Designing a minibinder for a Clostridioides difficile diguanylate cyclase domain-containing protein

The target, a diguanylate cyclase domain-containing protein from Clostridioides difficile: SMDWYSDRWEKNNSYKTSQAIHKQYELRQKQESLRLLVDDNKKLENDILKDGLTKLYNRRYLEQQLDLFNGTRDKNMVAILVDIDCFKSYNDNYGHLAGDKVIVKVTDIIRSVFIDITEHIIRYGGEEILILVDSIESMDVEEIYNIELYIKRVFKLLEFEGIEHIYSKIKNYITISAGVSIKRCRSRKDVEMLIEDADKNLYKSKKAGRNQYIII

The starting binder: MKNRVSFRVDNDRDWIILRIDGKEIVFEKNDKNRKFVAEIIEDYIESKEKGISDPDIEKKLAKLIKEYSEKQ

Backbone model:
């Protein structure tokens, strides 16, 4: 009996095994390259969509979220617009570096309260922070109570921080004011009106004496 | 478009203030009153979604608030 057909069979199988190993290695290299590219794209998106001081999302991010409303969404939403009371006088007397630290601290407090509720926390203006909650299935009594509870906690945590502001007309520490609006949103315009109503309520909170919030 | 019903929390005075068409009603800031105010807000939102006019909503809510206040 001859072993020549056995030798051809072994060499052919060895060649196929080598090709399989090489193909598997190429696949791993492509998968790693794809992972790195995805990571790079995510990093670039974060740089464009986030505020440098606070690392909150910026208004460009807000525009992207509004663009997602194309007539097929129907969501109960809450907008909370927060502003730091007497902040110009704070900066004028303590300096802008101290003011920046206050903005960061207020941001950290808001993030700590809302981290499990929404990721839509946006630096809307220089001292204004916008929170959008769009995960609400039904806007009932319990949900409204809970939203108010989260806002109350932000106010309490800031009070406990006790950041000195002897030039405030309100307290001898930093306070905030907030405006809250609630609306069933089906379109981009509905969300814009939601935010506009929150801004109107914020204005009223300030006019009523600051260090307070208005809902609806 | 302005909502004619709102509630405000005044942290300096520890008050919850309901505003109905220029009238303000003050409550102590406690869990019972917070839940009642949440009920008023929910009722207002639902009524607005159903297209009920502002004067009719205000009449309904004023009645509920009066009844609540009398049972305090």
């Amino acid at each position: 009996s001859m072993d020549w057909y056995s030798d051809r069979w072994e060499k052919n199988n060895s060649y196929k095994t080598s090709q399989a190993i090489h193909k598997q290695y190429e696949l791993r290299q492509k998968q790693e390259s794809l992972r790195l590219l995805v990571d790079d794209n995510k990093k670039l998106e974060n740089d464009i969509l986030k505020d440098g001081l606070t690392k909150l999302y910026n208004r460009r991010y807000l525009e992207q979220q509004l663009d997602l409303f194309n007539g097929t969404r129907d969501k109960n939403m809450v907008a909370i617009l927060v502003d730091i009371d007497c902040f110009k006088s704070y900066n004028d007397n303590y300096g802008h570096l101290a003011g920046d630290k206050v903005i960061v601290k207020v941001t950290d407090i808001i993030r700590s309260v809302f981290i499990d509720i929404t990721e839509h926390i946006i630096r809307y203006g220089g001292e204004e922070i916008l929170i959008l909650v769009d995960s609400i299935e039904s806007m009932d009594v319990e949900e409204i109570y809970n939203i108010e509870l989260y806002i109350k906690r932000v106010f309490k945590l800031l009070e406990f921080e006790g950041i000195e502001h002897i030039y405030s007309k309100i307290k001898n520490y930093i306070t905030i004011s907030a405006g809250v609006s609630i609306k069933r949103c089906r379109s981009r315009k509905d969300v814009e009106m939601l935010i506009e109503d929150a801004d109107k309520n914020l204005y009223k909170s300030k006019k009523a004496g600051r260090n307070q919030y208005i809902i609806i | 478009m302005k909502n004619r019903v709102s509630f405000r929390v005044d942290n300096d005075r520890d008050w919850i203030i309901l505003r109905i068409d220029g009238k303000e009603i003050v409550f102590e800031k406690n869990d019972k009153n917070r839940k009642f105010v949440a009920e008023i807000i929910e009722d207002y939102i639902e009524s607005k979604e159903k297209g009920i006019s502002d004067p009719d909503i205000e009449k309904k809510l004023a009645k509920l608030i009066k009844e609540y206040s009398e049972k305090q």

Every structure and effect described here comes from computer prediction, not from measurement.

Round 1 makes two binder mutations, V5->A and I45->H. V5 only grazes the target's I216, while I45, on the binder's first helix, rests against target residues I182 and I216. Good idea or bad idea for binding?

Prediction: bad idea, binding drops, and the variant has no reliable placement on the target. Polar histidine may suit those isoleucines poorly, though either mutation could be responsible. The starting design remains the running best.

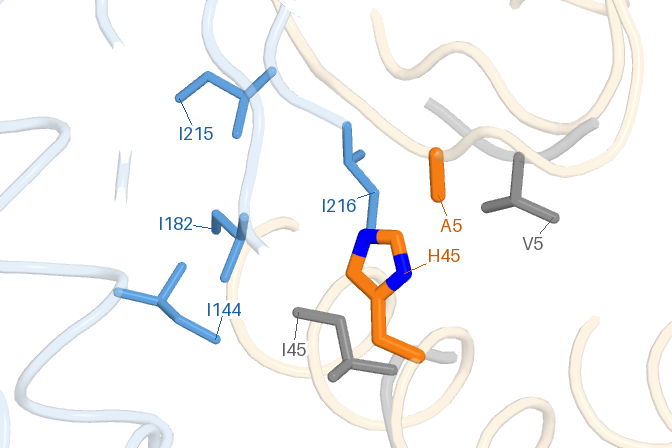
I45->H and V5->A overlaid on the earlier pose near target I182 and I216, with old side chains gray, new ones orange and target residues blue. In every panel, a dashed line is a polar contact in that particular model; a bond that most other predictions lack is treated as absent in the text.

Round 2 tries F7->Q in the binder's first strand. F7 lies against the target's E148 and I215 and forms a backbone hydrogen bond with I215. Does binding drop?

Prediction: yes, it drops, and the docking becomes uncertain. Glutamine has the same backbone, so the likely cost is the hydrophobic ring.

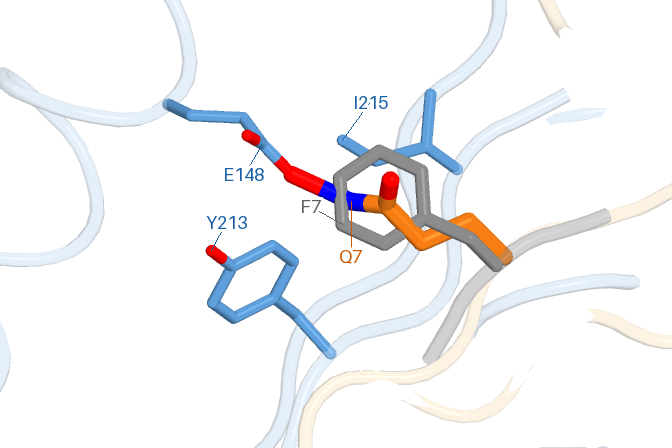
F7->Q beside target E148, Y213 and I215.

Round 3 brings K35->L, at a helix position touching the target's Y145. True or false: this costs the binder some binding.

Prediction: true, and no dependable pose emerges. Branched leucine may lie along the tyrosine less comfortably than flexible lysine.

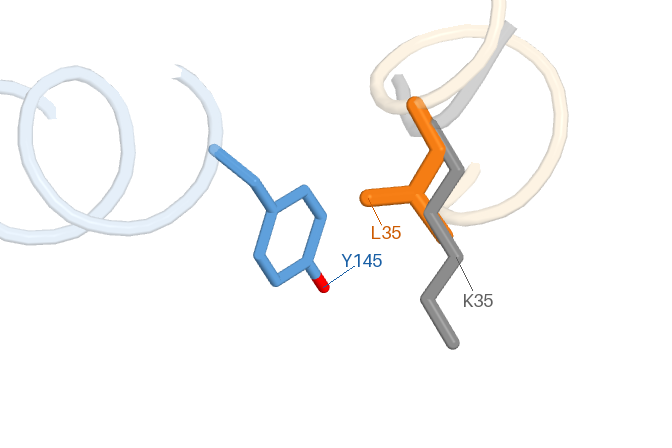
K35->L laid onto the earlier pose beside target Y145.

Round 4 is E39->Q, one helical turn along, where the glutamate leans on the target's V141. Gain, loss or no change?

Prediction: loss, with no convincing bound arrangement. The mutation removes a charge while keeping nearly the same shape, and a contact with valine doesn't explain why that matters.

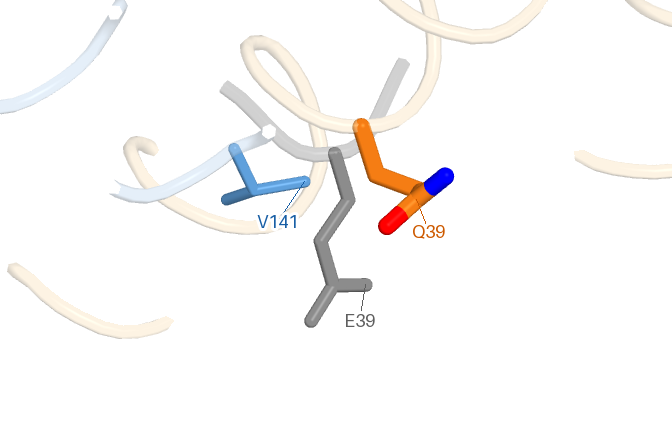
E39->Q next to target V141.

Round 5 combines S6->I, R8->V and R34->M. In the strand, S6 touches the target's I216, and R8 touches A208, Q212 and I214, hydrogen bonding to Q212. In the helix, R34 meets target Y145, E148 and L149, with a hydrogen bond to Y145 and a salt bridge to E148, but sits near the positive K152. Good idea or bad idea?

Prediction: bad idea, binding falls and the placement is unreliable. Several polar interactions go at once, so no single mutation can be blamed.

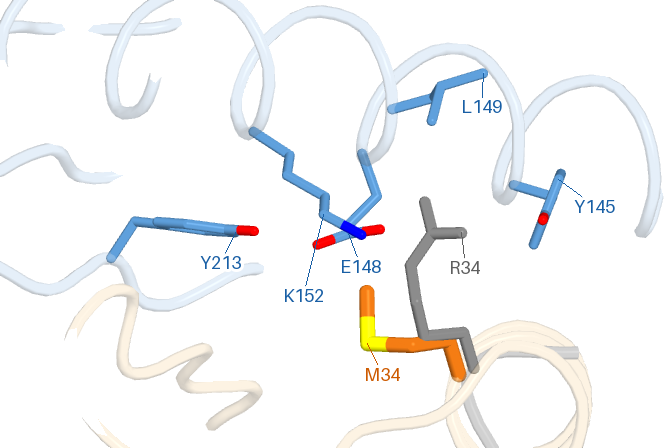
R34->M overlaid on the earlier pose near target Y145, E148 and K152.

Round 6 makes V5->I, D12->M and E49->I. V5 and E49 just brush the target's I216 and R184, respectively. D12, in a loop, forms a salt bridge with target K171 and a hydrogen bond with N211. Does binding drop?

Prediction: yes, and the binder finds no clear seat. Methionine cannot replace that salt bridge, a plausible cause, although the other mutations may contribute.

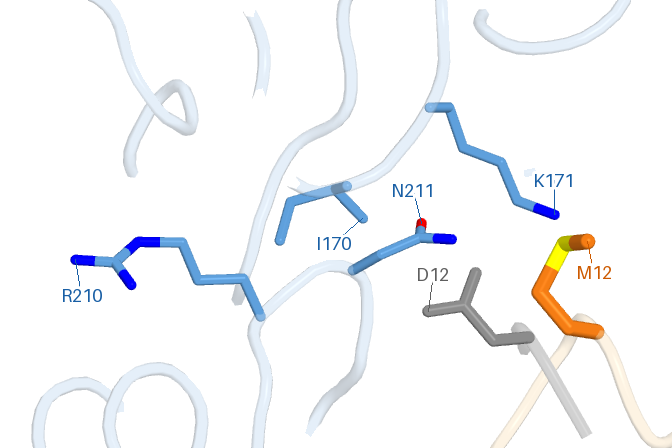
D12->M laid onto the earlier pose near target K171 and N211.

Round 7 tries K29->D, at a loop lysine that hardly reaches the target's K152. True or false: this costs binding.

Prediction: false, binding rises sharply. D29 forms a salt bridge with K152, probably turning repulsion into attraction. Other binder residues adjust: F7 trades target E148 for I216, N11 gains F155 but loses its hydrogen bond to the N211 backbone, and R34 shifts a hydrogen bond from Y145 to the E148 backbone. This becomes the running best.

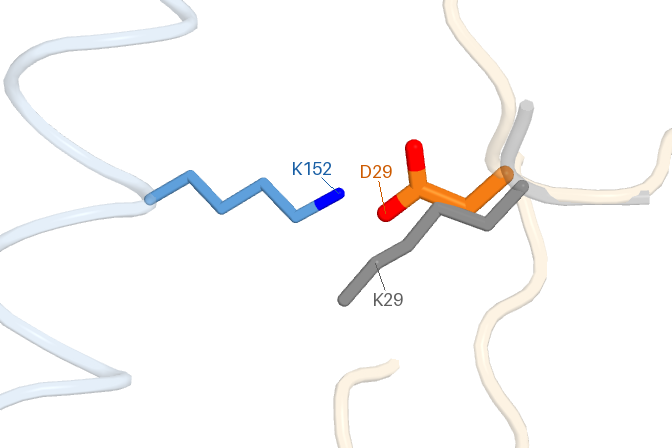
K29->D beside target K152.

Round 8 pairs D10->R with Y44->F. The strand's D10 skims the target's Q212, and the helix's Y44 rests on I216. Gain, loss or no change?

Prediction: a large loss, with no trustworthy pose. One mutation reverses a charge and the other removes a hydroxyl, but the old contacts don't explain so steep a fall.

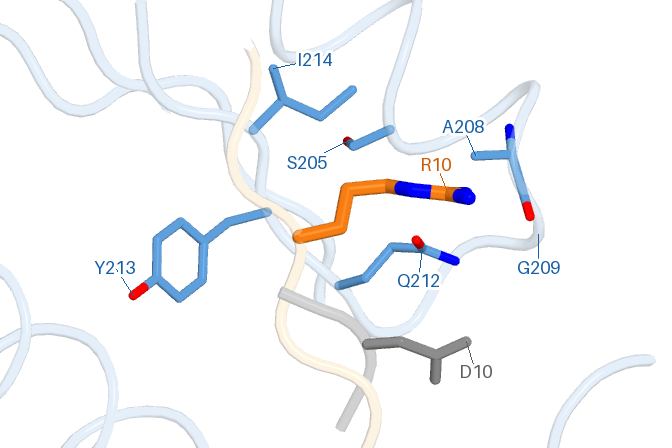
D10->R overlaid on the earlier pose near target A208, Q212 and I214.

Round 9 lengthens two loop residues with N11->Q and D29->E. N11 touches the target's F155, and D29 pairs with K152. Good idea or bad idea?

Prediction: bad idea, binding drops. Q11 keeps F155 and adds target N211, and E29 keeps the salt bridge, but the binder's R34 loses its hydrogen bond to the E148 backbone. The longer side chains may fit this corner less well. D29 stays.

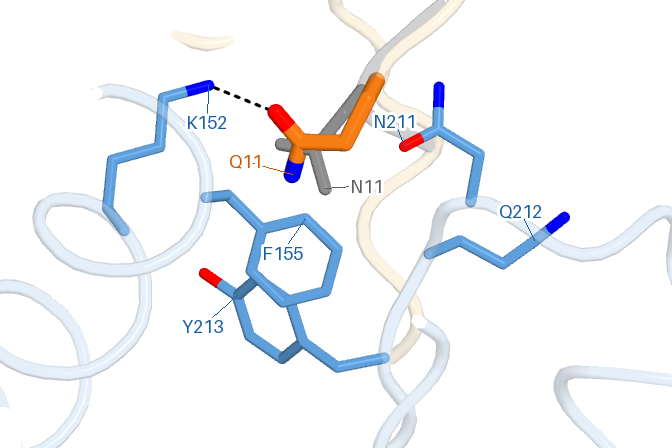
N11->Q near target K152, F155 and N211.

Round 10 makes N11->F alone, putting a ring where asparagine meets the target's F155. Does binding drop?

Prediction: yes, steeply. F11 reaches target K152, F155, Q212 and Y213, while the binder's R34 again loses its bond to the E148 backbone. The broader contact doesn't account for the loss, though the ring may disturb the arginine.

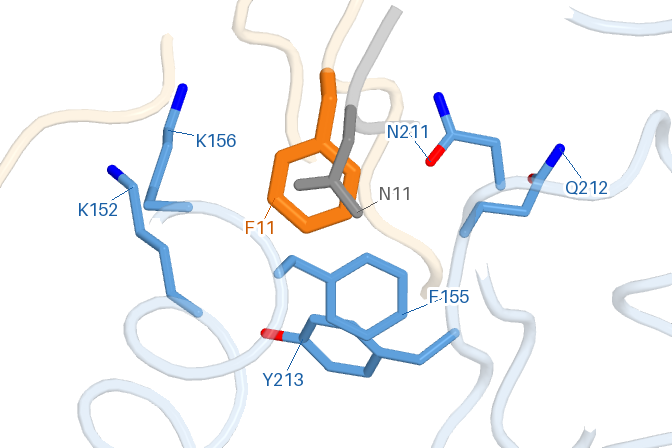
N11->F among target K152, F155, Q212 and Y213.

Round 11 combines N11->F with R34->L. In the running best, N11 touches the target's F155. R34 lies against Y145 and the like-charged K152, hydrogen bonds to Y213 and the E148 backbone, and forms a salt bridge with E148. True or false: this pair costs binding.

Prediction: false, it gains binding. L34 sits against Y145 and E148, while F11 keeps its round 10 contacts and adds target N211, including a backbone hydrogen bond. Only R34->L separates this variant from round 10, so it makes the difference when F11 is present. Leucine probably leaves room for the ring and eases repulsion with K152. Both mutations join the running best.

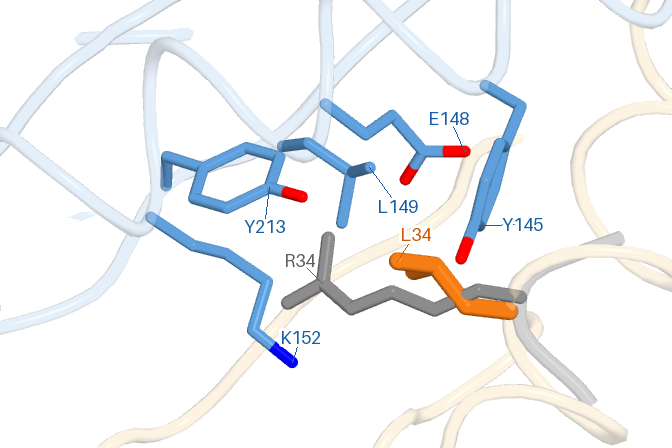
R34->L near target Y145, E148 and K152.

Round 12 tries F11->R, replacing the ring nestled among the target's K152, F155, N211, Q212 and Y213. Gain, loss or no change?

Prediction: a large loss. The binder adopts a different pose, with R11 against target T54 and K55, salt bridged to D108 and close to the positive R111. Arginine is probably unwelcome beside K152 at the original site.

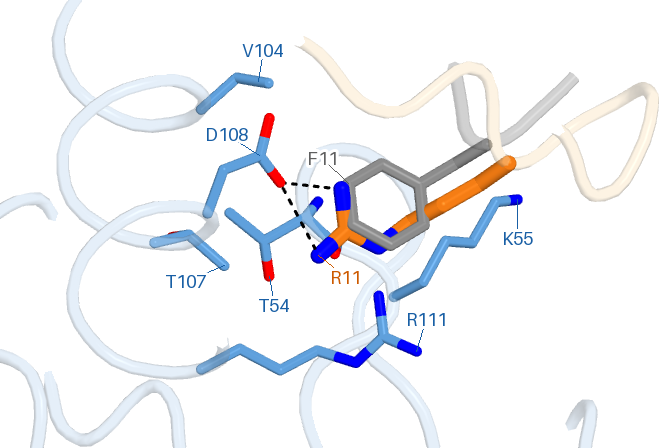
F11->R near target T54, K55, D108 and R111, with the old binder laid onto the new pose.

Round 13 makes D12->F and E42->L. D12 holds the target's K171 and N211 through polar bonds, and the helix's E42 lies against D140, V141 and I144. Good idea or bad idea?

Prediction: bad idea, binding plunges. L42 adds target M139 and the binder's L34 reaches K152, but F12 merely rests on K171, with both polar bonds gone. As in round 6, losing D12 is a suspect, though it is never changed alone.

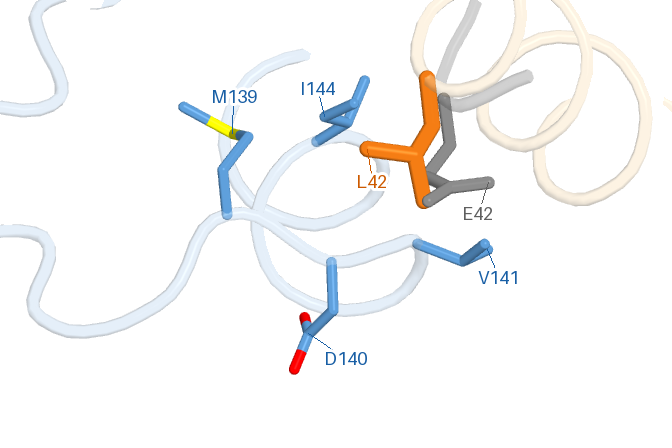
E42->L beside target M139, D140, V141 and I144.

Round 14 brings S6->E, K35->N and Y44->F. S6 now only brushes the target's I214, I215 and I216, while K35 touches Y145 and Y44 touches I216. Does binding drop?

Prediction: no, it holds about steady. E6 forms a salt bridge with target K204 and touches I214, N35 and F44 keep the old contacts, and the binder's D10 settles against Q212. Tolerance of F44 here hints that D10->R was the trouble in round 8. The running best is unchanged.

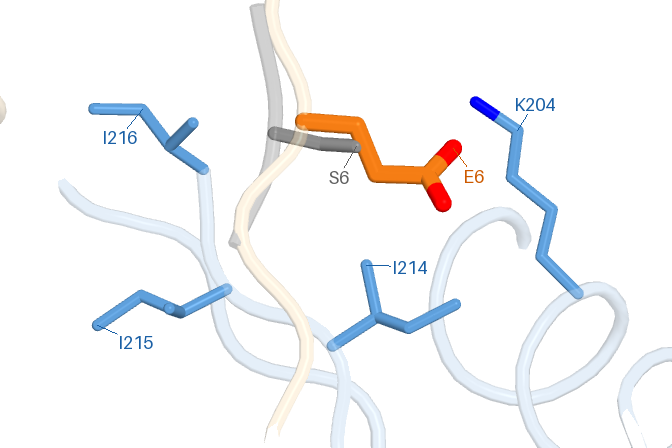
S6->E near target K204 and I214.

Round 15 makes M1->S, R8->T and I45->L. M1 has no lasting target contact, R8 touches the target's A208 and I214 and hydrogen bonds to Q212, and I45 rests on I182. True or false: these cost binding.

Prediction: false, binding improves. S1 stays clear, T8 lies against Q212 and I214, and L45 keeps I182. The binder's D12 also settles against target N211, and E49 gains a salt bridge with R186. Threonine suits strands and leucine suits helices, which may help, but the credit cannot be divided. All three carry forward.

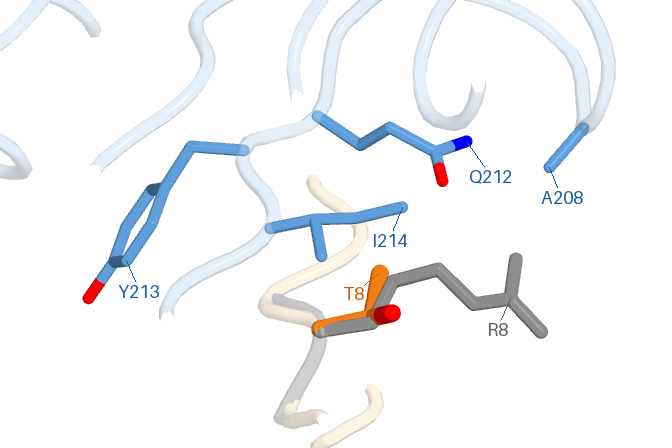
R8->T near target A208, Q212 and I214.

The best design carries M1->S, R8->T, N11->F, K29->D, R34->L and I45->L. It has a confidently modelled interface and is predicted to bind far better than the start.

Its sequence: SKNRVSFTVDFDRDWIILRIDGKEIVFEDNDKNLKFVAEIIEDYLESKEKGISDPDIEKKLAKLIKEYSEKQ

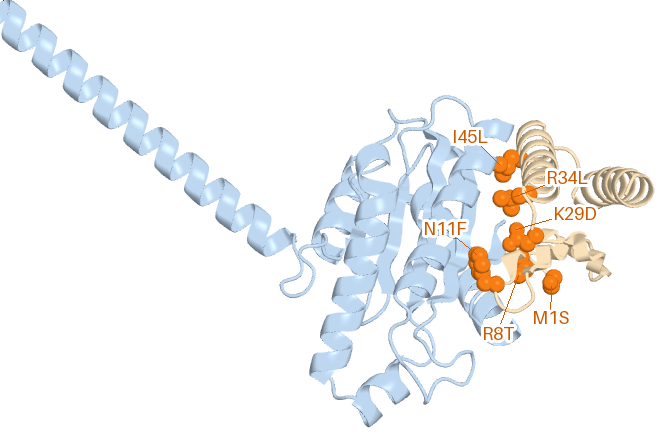
The final complex, with the target pale blue, the binder pale orange and side chains that differ from the start as orange spheres.

So what does this target want? The predictions favor a binder strand whose F7 and V9 pair through their backbones with the target's Y213 to I215 stretch, with a hydrophobic ring at 7 and room for threonine at 8. Alongside, the binder helix covers target I144, Y145, I182 and I216 with the largely hydrophobic L34, A38, I41, Y44 and L45. An aromatic ring at binder position 11 is favored against target F155 and Y213 when position 34 is leucine.

Around that core, the predictions favor acidic binder residues facing the target's positive ones: D29 at K152, which gives the clearest single gain, D12 at K171, and E49 at R184 and R186. They argue against positive charge near K152, F11 together with R34, glutamine at 7 or 39, and leucine at 35. Hydrophobic replacements for D12, arginine at 10 and histidine at 45 also look risky, though each appears only alongside other mutations.